# Reading an antibody interface on a bacterial cupin

A glutamate flanked by two glycines stands out on this face of a bacterial cupin, just past a proline and a valine. An antibody Fv was modelled against this patch and mutated in steps, each compared with the incumbent, the best design so far. No experimental measurements were involved: structures and binding effects alike were computed.

Target sequence: MATHFTVPHAHFTTGMSVYPVGEGAPMHKHNCDEQVTLLEGTGECEIGGVITPLAYLDSTYIPAGIFHCFRNMGTTPMRILWVYDTVRVTRTFAADGIEVEHLSPADLMGNALSQ

Starting Fv: VH: EVQLVESGGGLIQPGGSLRLSCAASGLTLSKYAMSWVRQAPGKGLEWVSVILGPDNTAYADSVKGRFTISRDNSKNTLYLQMNSLRAEDTAVYYCARQPNGEPSWGQGTLVTVSS VL: DIQMTQSPSSLSASVGDRVTITCQASQDIDNSLNWYQQKPGKAPKLLIYDATKLQTGVPSRFSGSGSGTDFTFTISSLQPEDIATYYCQQGWEVPLTFGQGTRLEIK

Folding the sequences together gives this model.
């Protein structure tokens, strides 16, 4: 489940995602820079092929165009806070190379986001 | 394409030990949460254990201290070491990937604990 | 620990009927709920994940709904090959508990 916040005239996008045990985002990249902070649970990230464990309040920086994913490594849900440095965010998945608009107007209606 | 094949089941006396194996193809085990799930004859499914990483494991209370989940990444094989076996451990044991869009269960291996 | 309660325990229905099975979690599990089909002598097969998402290759007559604590699995038009036992499972936190199962038979 993902939740985001929109403020008029903002130049960035922020939100939160919760991953149940054994879940995470598939490998993907964005058109923009991203920061991700771990708020609950334990996890790891893989950024540009490098795997790093994440603990409470660890933050990562992901430059635009770099493939990455996040994995819940704990026995309880993992919650992350994410910030993108643009308002129009895209995702390109490694598995199929398809670029989709992340946080499109349809996605902003409060439904869970696909990862 | 994804295949999980369990082996190592058999007839064992109470107090004995067995090691179950689950060989994977089409799937890199180290990238996913993997579980053992068992089913006693005529009964429902019971989760036994999950491995998320080398030091990230968990067990059902009924098997804690007796069973150990592990994996060998070089052989792409999941293991369940079962010690101090009891009659109530009699079941078909399945290895399964946590559902993250790719459903794969093995065929199961029967463990019978009887004197 | 999160307890998963399925209803009913068993069910008989005719080909073409709409079948509904429910699963209740003892605490909020968001949408972290899977539905499995198990035919006699076979391994379980995932049908629905994340409460509502149909697994690839699964017929569209199967569906899932709900979030939080109350979840529903539906077969819109029962077919003869749907004879099986159905299980829900929560994936929210360890232990990753299953419901007790619902045995479905054709009249």
């Amino acid at each position: 489940m993902a939740t985001h916040f929109t403020v008029p005239h903002a130049h960035f996008t922020t939100g939160m995602s919760v991953y149940p045990v054994g879940e995470g985002a598939p490998m993907h990249k964005h058109n923009c820079d991203e920061q991700v902070t771990l708020l609950e649970g334990t996890g790891e990230c893989e950024i540009g092929g490098v795997i790093t464990p994440l603990a409470y309040l660890d933050s990562t920086y992901i430059p635009a165009g770099i493939f990455h994913c996040f994995r819940n490594m704990g026995t309880t849900p993992m919650r992350i806070l994410w910030v993108y440095d643009t308002v129009r965010v895209t995702r390109t998945f490694a598995a199929d190379g398809i670029e989709v608009e992340h946080l499109s107007p349809a996605d902003l209606m409060g439904n869970a986001l696909s990862q | 394409e994804v295949q999980l094949v369990e082996s190592g089941g058999g007839l064992i006396q109470p107090g004995g030990s067995l090691r179950l194996s689950c060989a994977a193809s089409g799937l890199t085990l180290s990238k996913y949460a993997m579980s053992w799930v068992r089913q006693a004859p005529g009964k429902g499914l019971e989760w036994v254990s999950v491995i998320l990483g080398p030091d990230n494991t968990a067990y059902a209370d009924s098997v804690k201290g007796r069973f150990t989940i592990s994996r060998d990444n070089s052989k792409n094989t999941l293991y369940l070491q079962m010690n101090s076996l009891r009659a109530e451990d009699t079941a078909v044991y399945y290895c399964a990937r946590q559902p993250n869009g790719e459903p794969s269960w093995g065929q199961g291996t029967l463990v019978t604990v009887s004197s | 620990d999160i307890q998963m309660t399925q209803s009913p325990s068993s069910l008989s229905a005719s080909v073409g009927d709409r079948v509904t099975i429910t699963c209740q979690a003892s605490q909020d599990i968001d949408n972290s709920l899977n539905w499995y089909q198990q035919k006699p002598g076979k391994a379980p097969k995932l049908l629905i994940y994340d409460a509502t998402k149909l697994q690839t290759g699964v017929p569209s007559r199967f569906s899932g709904s709900g979030s939080g604590t109350d979840f529903t699995f539906t077969i819109s038009s029962l077919q003869p090959e749907d004879i099986a036992t159905y299980y829900c499972q929560q994936g929210w936190e360890v232990p990753l508990t299953f419901g007790q199962g619902t045995r479905l038979e054709i009249k």

H: and L: mark the antibody's heavy and light chains, each numbered sequentially, and unprefixed residues belong to the target. Initially, CDR-L3 lay across V18, P20, V21 and T75 to P77, while in CDR-H2, H:L52 rested on V21 and G74 and H:N56 hydrogen-bonded to the M73 backbone.

## Step 1: L:G91V + L:V94H

L:G91V + L:V94H was predicted to bind far worse. In CDR-L3, L:G91 had made a backbone hydrogen bond with V21; valine only grazed P20 and V21, and that bond passed to L:W92 as the pose shifted. The histidine kept the backbone bond to T75 and also reached V21. Branching at L:91 may have displaced the loop, though neither mutation was tested alone.

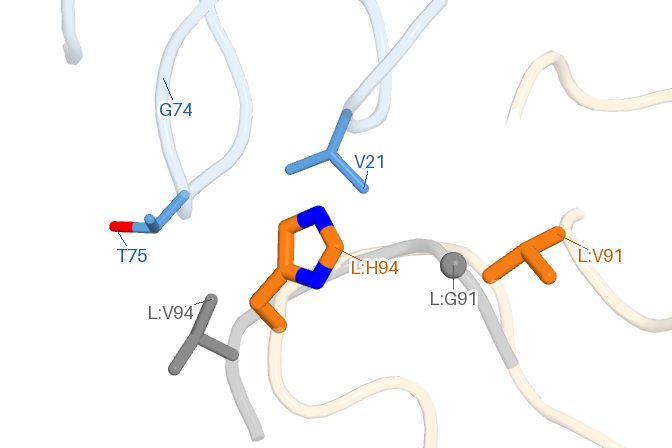
L:G91V and L:V94H near V21, G74 and T75, with old side chains gray, new ones orange and target residues blue. These views use one predicted model apiece and draw its polar contacts as dashes; the description keeps to bonds found in a majority of the models.

## Step 2: H:L52H + L:W92H

Predicted binding was far worse with H:L52H + L:W92H, and the complex could not be placed reliably. The leucine had covered V21 and G74, the tryptophan V18, P20 and P77. Polar histidines probably suited these largely nonpolar surfaces poorly.

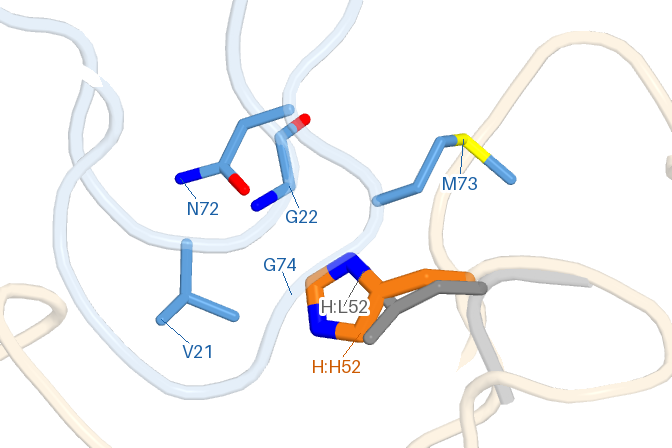
H:L52H overlaid on the earlier pose, near V21, M73 and G74.

## Step 3: H:S30R + H:P99R

H:S30R + H:P99R was predicted to bind better and became the incumbent. In CDR-H1, arginine replaced an unengaged serine and formed a salt bridge with E44. In CDR-H3, where proline had hardly reached E23, arginine paired with that acid, lay against it and G24, and hydrogen-bonded to the G24 backbone.

The pose shifted, letting H:K31 pair with E46 and relieving the unfavorable proximity of L:D50 to E23. Charge complementarity plausibly explained the gain, with the credit undivided.

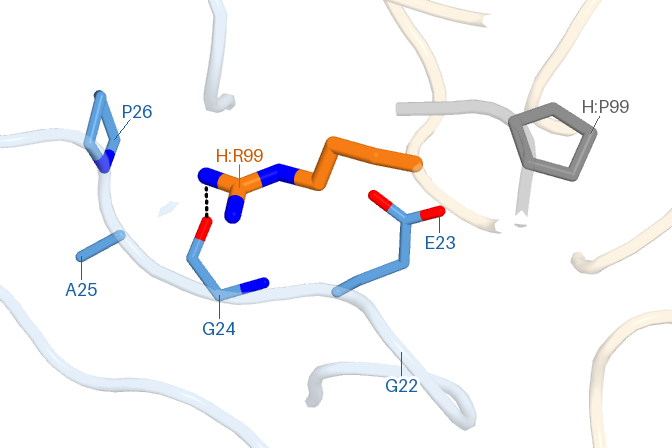
H:P99R beside G22, E23 and G24.

## Step 4: H:G101L

On its own, H:G101L was predicted to bind worse. The leucine gave this previously unengaged CDR-H3 position contacts with A112 and L113, but H:R99 lost its packing and hydrogen bond with G24. In this background, the new nonpolar contact apparently did not repay the disturbance.

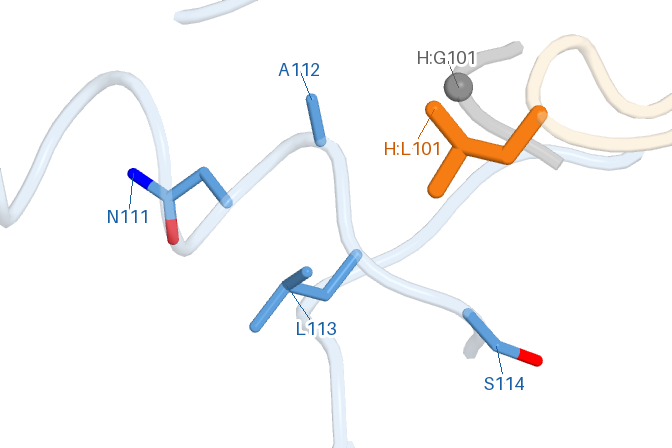
H:G101L near A112 and L113.

## Step 5: H:N100I + L:L96S

The model predicted far worse binding for H:N100I + L:L96S. H:N100 had hydrogen-bonded to E23 through both backbone and side chain, whereas isoleucine merely leaned on it. Serine gave up the contact of L:L96 with V21, and H:R99 again lost G24. Both polar and nonpolar matches were broken, so either could have mattered.

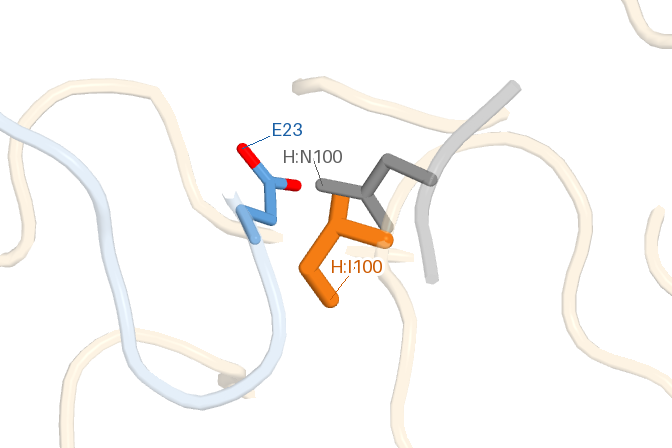
H:N100I next to E23.

## Step 6: L:G91K

L:G91K was predicted to bind better and was carried forward. Lysine preserved the backbone bond with V21 and added a salt bridge to E23, the likely source of the gain. Unlike the valine of step 1, it offered a long, unbranched chain ending in a positive charge.

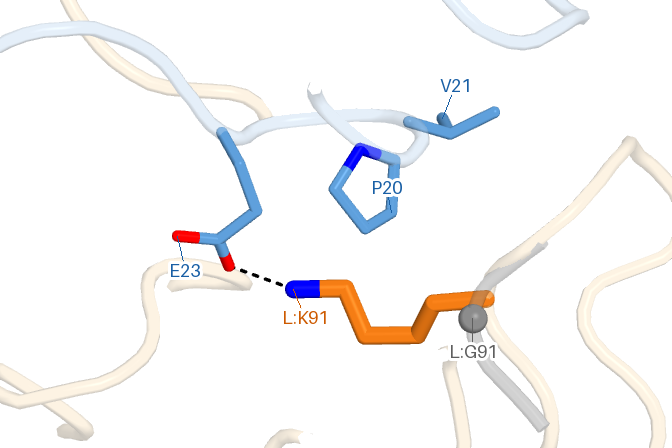
L:G91K with P20, V21 and E23.

## Step 7: H:L52M + L:N31D + L:E93Q

With H:L52M + L:N31D + L:E93Q, predicted binding was essentially unchanged, so the incumbent stayed. Methionine covered M73 to T75 as leucine had, and added V21. The aspartate in CDR-L1 only brushed M1, while glutamine kept the contact with T76, suggesting that this contact needed no charge.

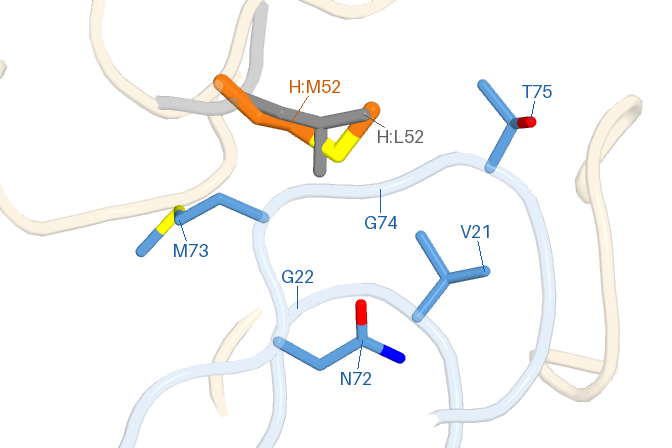
H:L52M among V21, M73, G74 and T75.

## Step 8: H:A33V + H:R99Y

H:A33V + H:R99Y was predicted to bind about equally well and was not kept. Valine settled against G22 and M73, where alanine had only skimmed G22. Tyrosine surrendered the arginine's bonds to E23 and G24. The added packing may have compensated, or L:K91 may have made another positive charge at E23 dispensable.

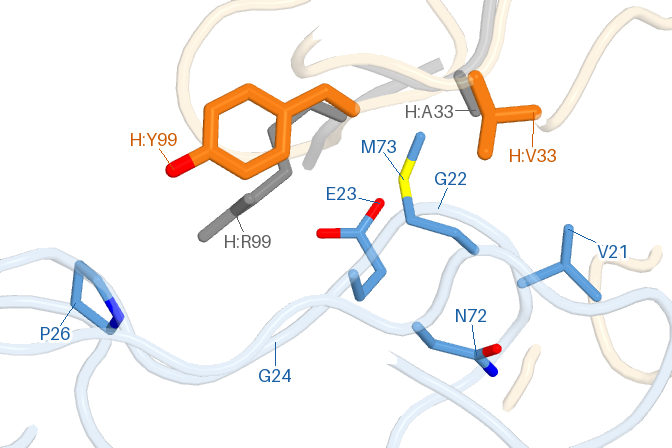
H:A33V and H:R99Y around G22, E23, G24 and M73.

## Step 9: H:R99G + L:Q55K + L:K91R

Far worse binding was predicted for H:R99G + L:Q55K + L:K91R. Arginine at L:91 retained the bonds to V21 and E23, and L:55 stayed out of contact. Glycine, however, left H:99 nearly detached, H:N100 lost its backbone bond to E23, and L:D50 again approached that acid. A loosened CDR-H3 was a plausible cause.

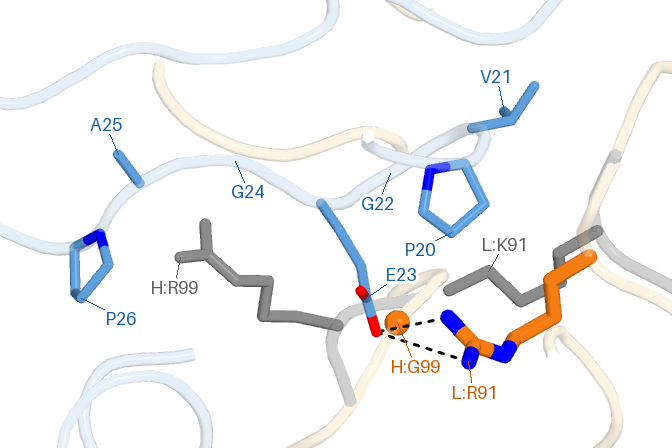
H:R99G and L:K91R near V21, E23 and G24.

## Step 10: H:A33P + L:L96Y

H:A33P + L:L96Y was expected to bind far worse. Proline met G22, and tyrosine traded the leucine's packing against V21 for a hydrogen bond to its backbone. H:R99 bonded to G22 but lost its bonds to E23 and G24. The rigid proline or bulky tyrosine may have distorted the fit.

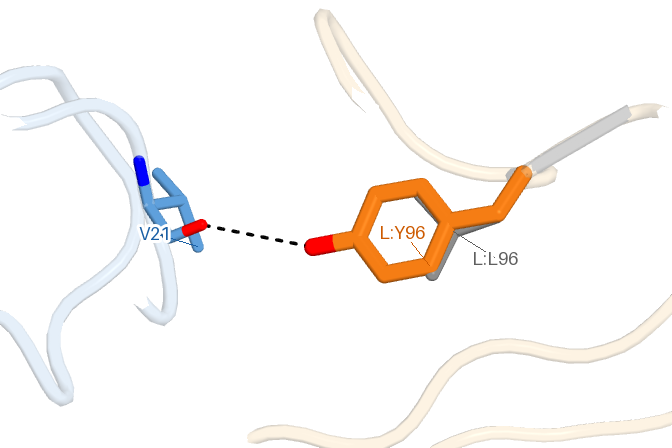
L:L96Y beside V21, with the old binder overlaid on the new pose.

## Step 11: H:K31H

The single mutation H:K31H was predicted to bind worse. Lysine had paired with E46 and lain along R71; the shorter, mostly neutral histidine scarcely reached either. This position appeared to need reach and positive charge.

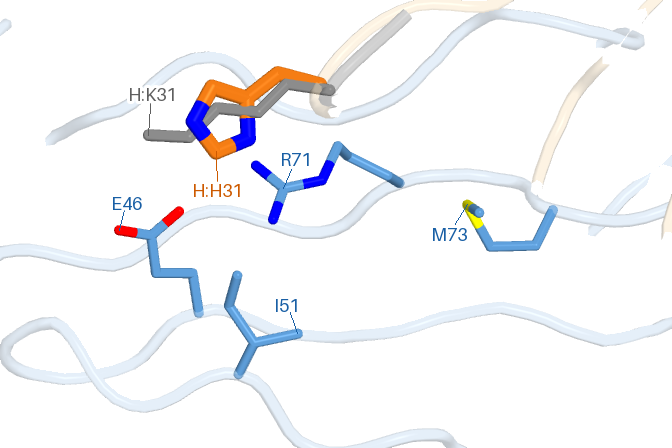
H:K31H facing E46 and R71.

## Step 12: H:R30L + L:L96T

Predicted binding worsened with H:R30L + L:L96T. Leucine lost the salt bridge with E44, and H:K31 slipped off R71, while threonine still touched V21. The bridge was probably worth the arginine's closeness to the like-charged R71, although the threonine could also have contributed.

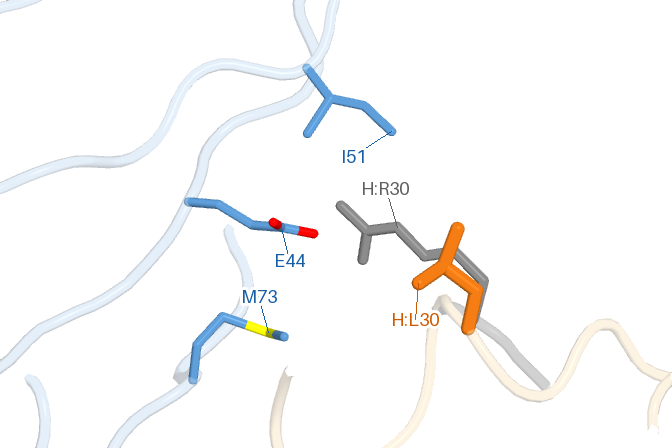
H:R30L near E44 and I51.

## Step 13: H:R99Y + H:G101L + L:S32A

H:R99Y + H:G101L + L:S32A was predicted to bind better and replaced the incumbent. Tyrosine lay against E23 without the arginine's polar bonds, leucine now met P26, and alanine kept the CDR-L1 contact with P20. L:K91 gained a further hydrogen bond to the V21 backbone.

Leucine had found different partners in step 4, and tyrosine had brought no net gain in step 8. Their value seemed to depend on context, though the alanine's share was not isolated.

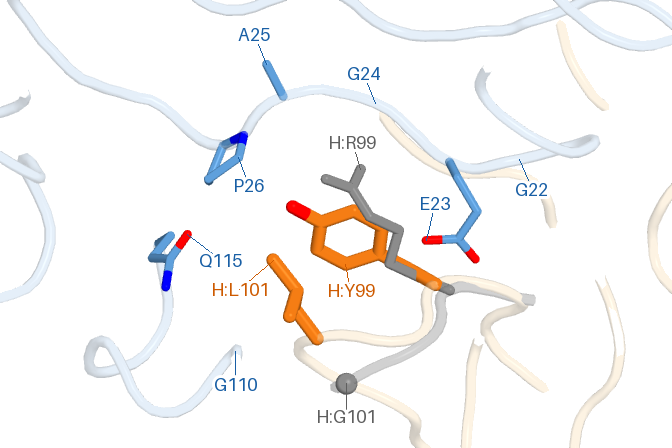
H:R99Y and H:G101L near E23, G24 and P26.

## Step 14: H:K31N + H:Y32S + H:N100D

H:K31N + H:Y32S + H:N100D was predicted to bind worse. Asparagine kept R71 but lost the E46 salt bridge, and serine dropped a faint contact with M73. Aspartate put a negative charge beside E23, and H:Y99 lost its contact there. Poorer charge matching at both acids was the likely explanation.

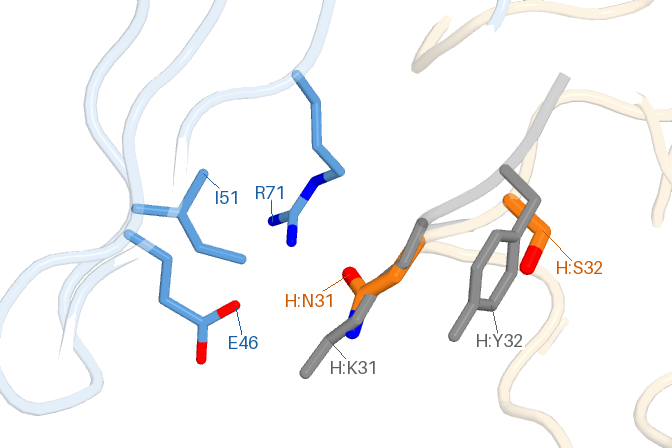
H:K31N and H:Y32S near E46, I51 and R71.

## Step 15: H:N56D + H:Y99G + L:V94R

For H:N56D + H:Y99G + L:V94R, binding was predicted to be far worse, and no trustworthy pose emerged. The original residues had engaged the M73 backbone, E23 and T75, respectively. Without new contacts to inspect, the cause remained open.

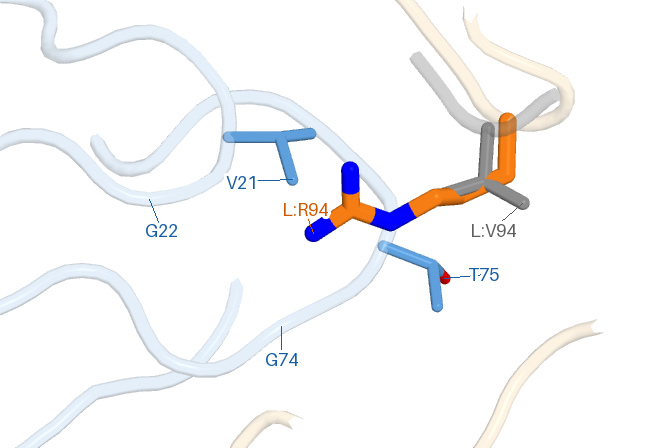
L:V94R overlaid on the earlier pose, near V21, G74 and T75.

## What the target wanted

The best design came from step 13, carrying H:S30R + H:P99Y + H:G101L + L:S32A + L:G91K relative to the start. It was predicted to bind far better than the starting Fv, with a confidently modelled interface.

Final Fv: VH: EVQLVESGGGLIQPGGSLRLSCAASGLTLRKYAMSWVRQAPGKGLEWVSVILGPDNTAYADSVKGRFTISRDNSKNTLYLQMNSLRAEDTAVYYCARQYNLEPSWGQGTLVTVSS VL: DIQMTQSPSSLSASVGDRVTITCQASQDIDNALNWYQQKPGKAPKLLIYDATKLQTGVPSRFSGSGSGTDFTFTISSLQPEDIATYYCQQKWEVPLTFGQGTRLEIK

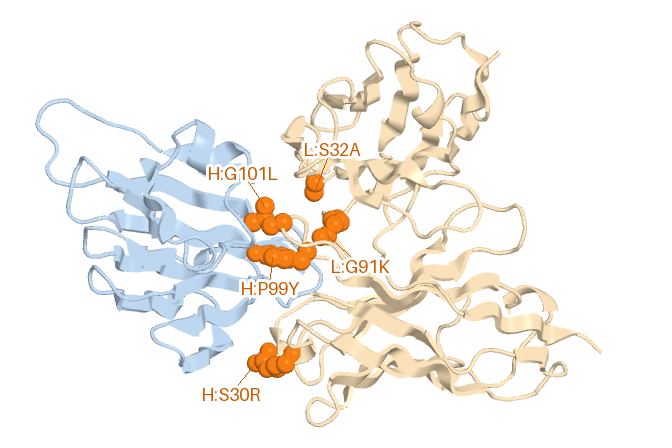
The final complex, with the target pale blue, the binder pale orange and mutated side chains as orange spheres.

The predictions favored long, positive side chains facing the acids: L:K91 at E23, H:R30 at E44 and H:K31 at E46. Around E23 they also favored the hydrogen-bonding H:N100 and a substantial side chain at H:99, with tyrosine there accompanied by H:L101 on P26 and L:A32 on P20.

Nonpolar H:L52, L:W92, L:V94 and L:L96 covered V18, V21, M73 to T75 and P77, supported by backbone bonds to V21 and T75 and the bond from H:N56 to M73. Mostly on evidence from combined mutations, the predictions disfavored polar replacements in that patch, glycine at H:99, acids beside E23 and loss of the CDR-H1 positive charges.